Client: The target is isopentenyl-diphosphate Delta-isomerase from Brevibacterium linens.

Target sequence: MEMVVLVDHAGDPIGVQSKADVHGQSTPRHLAFSCHVVDEQGRLLVTRRALKKRTWPGVWTNSFCGHPAPGETLEDAVSRRAEFELGLSIDHITCAIPNFSYVARDASGIEENEHCPVFIARAVSSLTPNPAEVAEAQWTSSSELKSAIDAAPWAFSPWLVEHFTELQPLIAEHIVEAEDDD

Starting minibinder: MSKNNKGLSKKEQLKQMTRAQFQKMLGGATLKDFLKLAIKAGKLLTKPKPTKKDLDDLIALAESVPSKGYDKEREDFIKLLKQYYEVAKNN

Predicted starting complex, target first:
């Protein structure tokens, strides 16, 4: 049984709940993450959520998201979901926006309510998308993605739309820092 | 249009339905094609008074993208676009 971590307004753990039961019309705030994967050329991996996903099925979004298990660090959860969703090995996992939170309702009426730190990580393998989670995966430039988000924000996940302006300059910083560590 | 969309005009209801159908329509399209479609659809759906050229250009772009098993979703998208345009042009 998959469990999620319930959090208070500040993002501090206050309990656990079954993932199967947490989402509804009034979803309690819980811990999540979003991750943007970059390649050595500075491109971003964007993905289309599988059509069978409960929330935002078929919607284009950042590389992957996930929910840490109780007692799991965010960094370990990021690595675990990179493998699970994309068959992808990553390094230089960096929490770029530690205090991002959002509330949104998808077209079916299901609410998300997440404290959702935003990570950047570097791809160090090829990828094999898991079709249960990811319908498509493509590399794009951050400037092309920004232009499309600005023109048609409704075509993307709301969390991507909400955080991407702040994230974009941090991608460039991450690439420089990762190259210096090599 | 049978859904109870509290407080929404027919134009807004069709806009929301068209946006929802866009997200269903993706038949093997590259991300580049998706981004082009999203930009052109966004322009049409946000203009106070879209032109026939806006509609025709978007339909032509949608038809140029491989559907790969999403032919019905694309047909439904184009149908909703036409319905939206008929309402929006008389703004």

Consultant: All structures and binding effects here are computational predictions, with no experimental measurements behind them.

Client: The first round is L35R, in the binder's second helix. How does it fare?

Consultant: It is predicted to be deleterious, so the start remains the working design. Binder L35 rests against target A148 and F156. Arginine keeps only A148, although binder Q23 picks up target V59. A charged side chain probably suits this nonpolar patch less well than leucine.

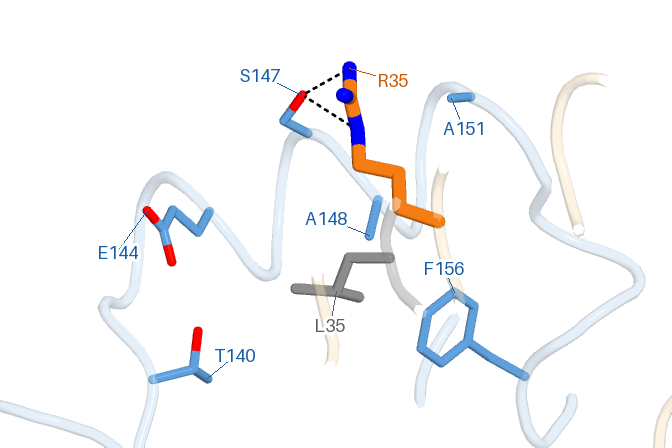
L35R near target A148 and F156, with the old side chain gray, the new one orange and target residues blue. These views use one predicted model apiece and draw its polar contacts as dashes; the discussion ignores those that don't recur across predictions.

Client: What about R19E/D76E, in the first and fourth helices?

Consultant: The pair is predicted to be beneficial and enters the working design. Binder R19 lies against target W154; glutamate keeps that contact and adds a hydrogen bond, plausibly accepting it from the indole NH. Neither residue at binder position 76 has a lasting target contact. That points toward position 19, though this round cannot separate the mutations.

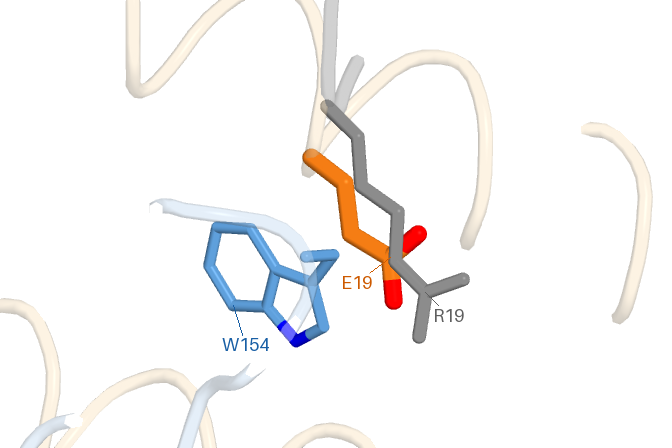
R19E beside target W154.

Client: And F22W, in the first helix?

Consultant: That is predicted to be strongly deleterious, and F22 stays. Both rings meet target W154 and A155, but with tryptophan, binder Q23 loses its packing against target A155 and its hydrogen bond to that residue's backbone. The larger ring may shift the helix enough to displace its neighbour.

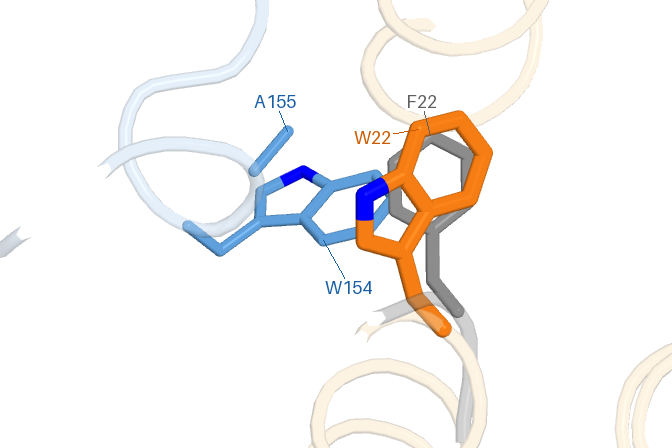
F22W near target W154 and A155, with the old binder laid onto the new pose.

Client: What does L26M do, further along that helix?

Consultant: It is predicted to be beneficial and is carried forward. Binder L26 only grazes target R48 and E136, and methionine has no persistent target contact. However, binder G27 gains a backbone hydrogen bond to target R48. The benefit may be indirect, with the flexible, unbranched methionine letting the adjoining loop settle.

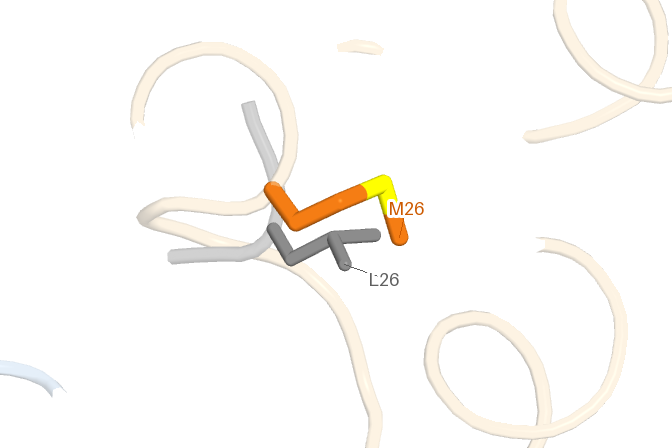
L26M, with no target residue close enough to be drawn.

Client: Next is T30N/A41M, in that loop and the second helix.

Consultant: Together they are predicted to be strongly deleterious, so neither is kept. Binder position 30 still skims target E136, and position 41 still meets target W154, but binder Q23 loses its hydrogen bond to the target A155 backbone. Extra bulk at 41 could push the surfaces apart, although T30N may contribute.

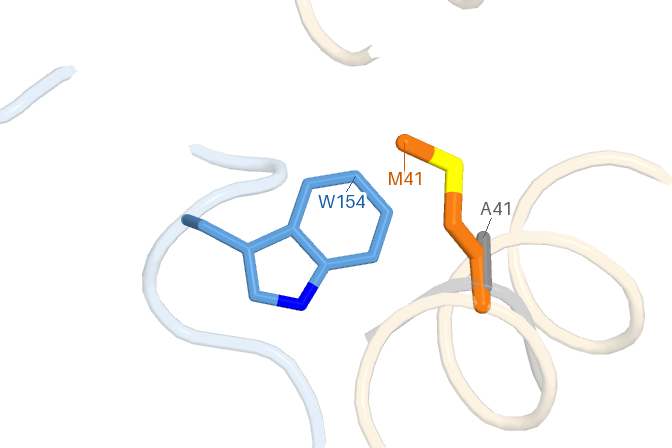
A41M beside target W154, with the old binder laid onto the new pose.

Client: How about E19D/A41K?

Consultant: This combination is also predicted to be strongly deleterious and is dropped. Binder E19 and A41 both lie against target W154 in the working design, but the variant cannot be placed reliably, so its contacts are unknown. Shortening the acid or crowding the ring with a long, charged lysine could each be responsible.

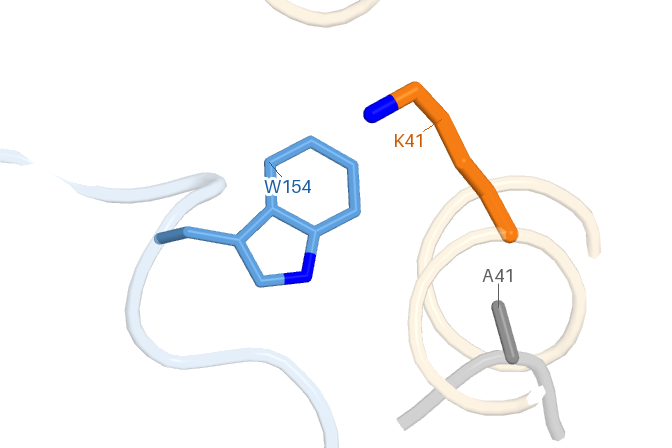
A41K beside target W154.

Client: What happens with E19R alone, restoring the starting residue?

Consultant: The reversal is predicted to be strongly deleterious, so E19 stays. Either side chain contacts target W154, but with arginine, binder L45 loses its own contact with that ring. Because binder E76 is unchanged, this isolates a preference for glutamate over arginine. The earlier E19 hydrogen bond is not steady in the working design, so it is unlikely to be the whole explanation.

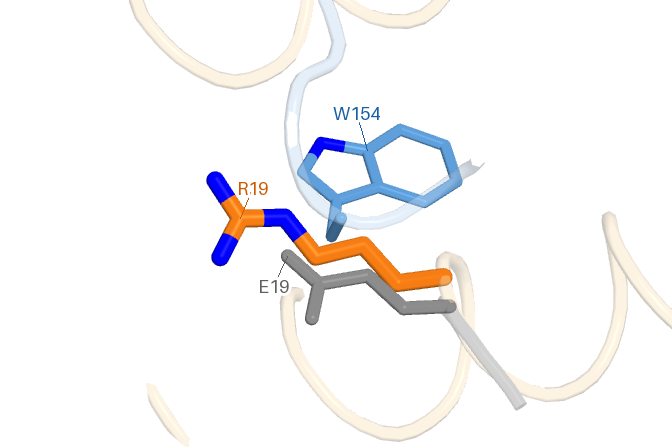
E19R beside target W154.

Client: And L31F/G42N, both in the second helix?

Consultant: They are predicted to be strongly deleterious and are set aside. Binder F31 keeps leucine's contacts with target V46, W60, Q138 and T140, and adds F156. Binder G42 only brushes target A151, A152 and W154, whereas asparagine presses on both alanines and hydrogen-bonds to W154 and the A151 backbone. Meanwhile, binder I39 loses target S147, and binder L45 loses target W154. The new contacts seem to cost the helix its existing fit, though neither mutation can be singled out.

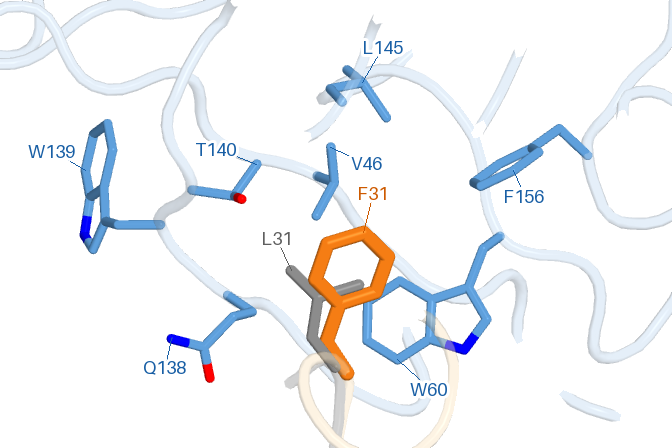
L31F among target V46, W60, Q138, T140 and F156.

Client: What about I39F, on the same helix?

Consultant: It is predicted to be deleterious, leaving I39 in place. Isoleucine covers target S147, A148 and A151, while phenylalanine misses A148. A branched aliphatic side chain probably fits these small helical residues better than a flat ring.

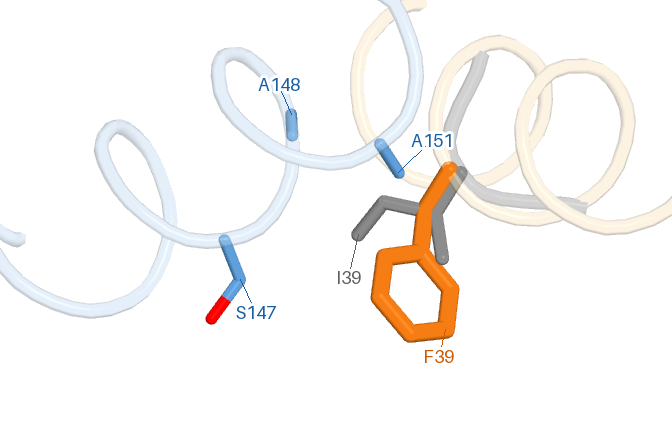
I39F against target S147, A148 and A151.

Client: Back in the first helix, how does Q23G fare?

Consultant: Glycine there is predicted to be strongly deleterious, and Q23 is retained. Glutamine hydrogen-bonds to the backbone of target A155, while glycine makes no lasting contact. Losing that anchor is a likely cause, and glycine may also loosen the helix.

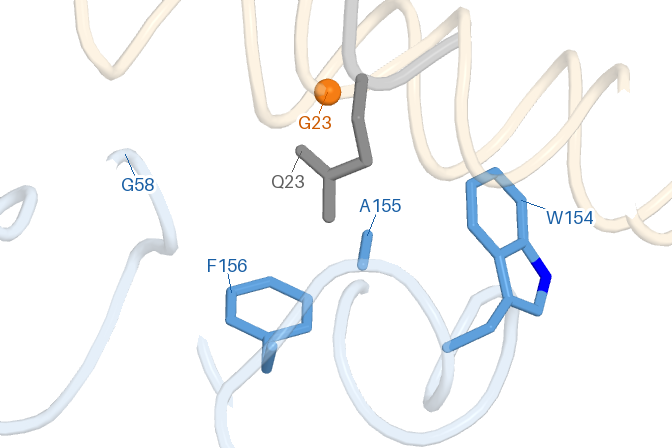
Q23G near target G58, W154, A155 and F156.

Client: And G27L, in the loop after that helix?

Consultant: This mutation is predicted to be beneficial and joins the working design. Leucine makes the same backbone hydrogen bond to target R48 as glycine, so the contacts do not explain the gain. It might restrict the loop to a useful shape.

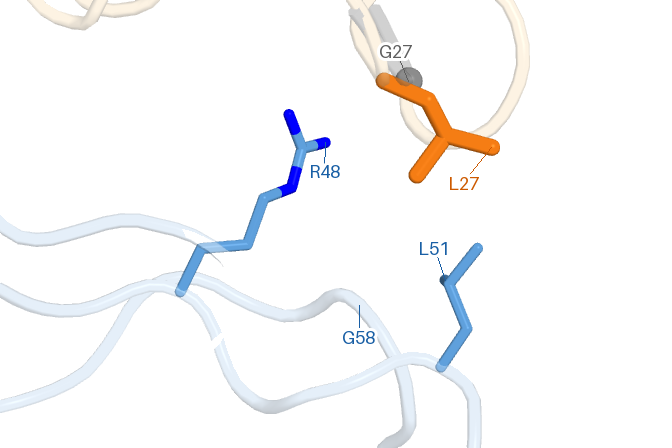
G27L near target R48, L51 and G58.

Client: What comes of Q23V/L31V?

Consultant: The pair is predicted to be deleterious and is not adopted. Binder V23 loses glutamine's hydrogen bond to target A155 and only skims A155 and W154. Binder V31 keeps target V46, W60 and Q138 but misses T140. Elsewhere, binder I39 and A41 lose target A151 and W154 respectively, although binder E19 gains a hydrogen bond to W154. Either valine may simply be too short.

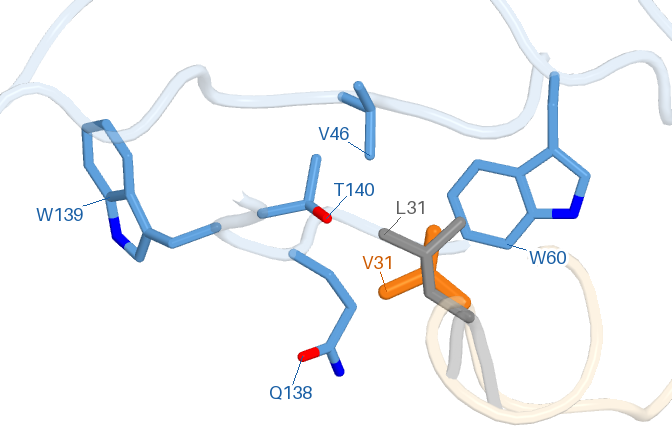
L31V among target V46, W60, Q138 and T140.

Client: And Q23G/L31K at the same positions?

Consultant: Those are predicted to be strongly deleterious, so the working design stands. Binder position 23 again loses its hold on target A155. Lysine gives up leucine's packing against target V46, W60, Q138 and T140, merely brushing E136 and Q138. Binder F34 also loses target A155, while binder E19 gains a hydrogen bond to target W154. Charge probably suits the leucine site poorly, but Q23G is already costly alone, so lysine's share is uncertain.

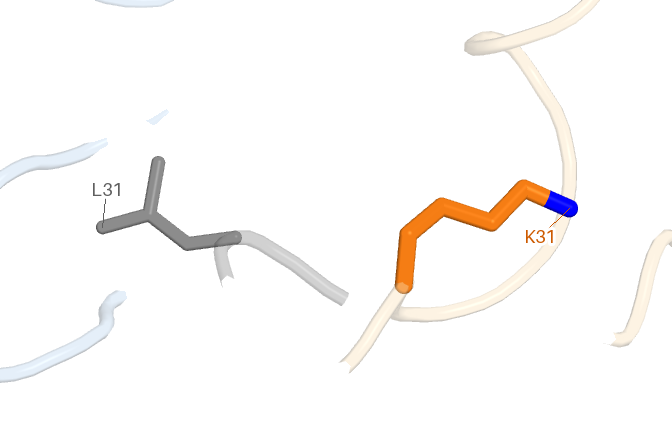
L31K, with the old binder laid onto the new pose and no target residue close enough to be drawn.

Client: How does K43Q do, in the second helix?

Consultant: It is predicted to be neutral, and K43 stays. Both side chains have only a glancing contact with target A151, which suggests a peripheral position. Binder Q23 gains a hydrogen bond to the target W154 backbone, without a clear benefit.

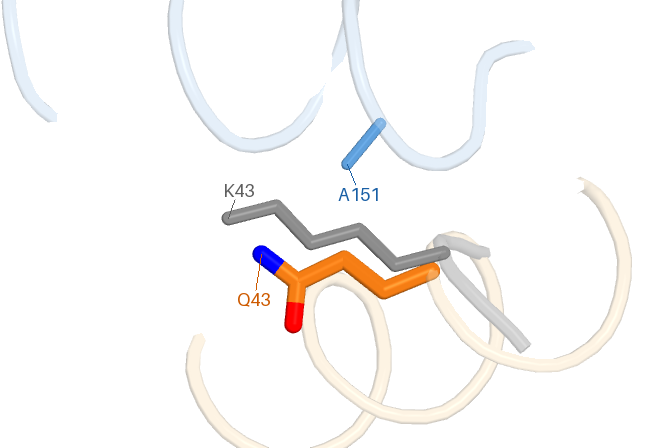
K43Q beside target A151.

Client: And G42I, next to it?

Consultant: Isoleucine is predicted to be strongly deleterious, so glycine remains. Binder G42 sits lightly against target A151, A152 and W154, while the variant has no reliable modelled placement. There is probably too little room for a bulky side chain, which would also fit the round containing G42N.

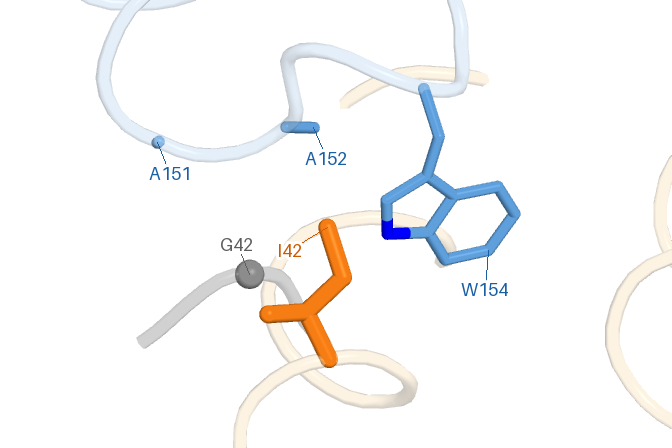
G42I near target A151, A152 and W154.

Client: Which design ranks best overall?

Consultant: The one carrying R19E/L26M/G27L/D76E. It is predicted to be far better than the start, and its interface is modelled with confidence.

Final sequence: MSKNNKGLSKKEQLKQMTEAQFQKMMLGATLKDFLKLAIKAGKLLTKPKPTKKDLDDLIALAESVPSKGYDKEREEFIKLLKQYYEVAKNN

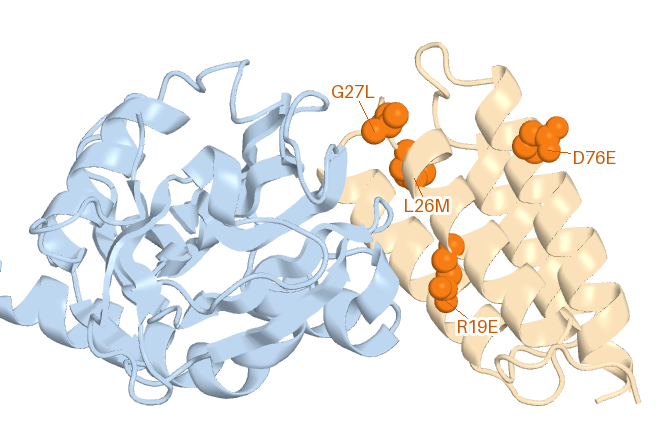
The whole final complex, with the target pale blue, the binder pale orange and side chains that differ from the start as orange spheres.

Client: So what does this target want from a binder?

Consultant: The predictions favor a closely fitted, mostly nonpolar face. Binder L31 and F34 cover the area around target W60, L35 reaches target E144, A148 and F156, and I39 lies along target S147, A148 and A151. Target W154 is surrounded by binder E19, F22, A41 and L45, with glutamate preferred over arginine at 19. The polar anchors run from binder Q23 to the target A155 backbone, and from the backbone of binder position 27 to target R48. Methionine at 26 and leucine at 27 are favored, perhaps for loop shape.

The predictions disfavor larger aromatics at binder positions 22 and 39, arginine at 35, removing glutamine at 23 and bulk at 42. They also suggest keeping leucine at 31 and alanine at 41, though that evidence comes only from paired mutations.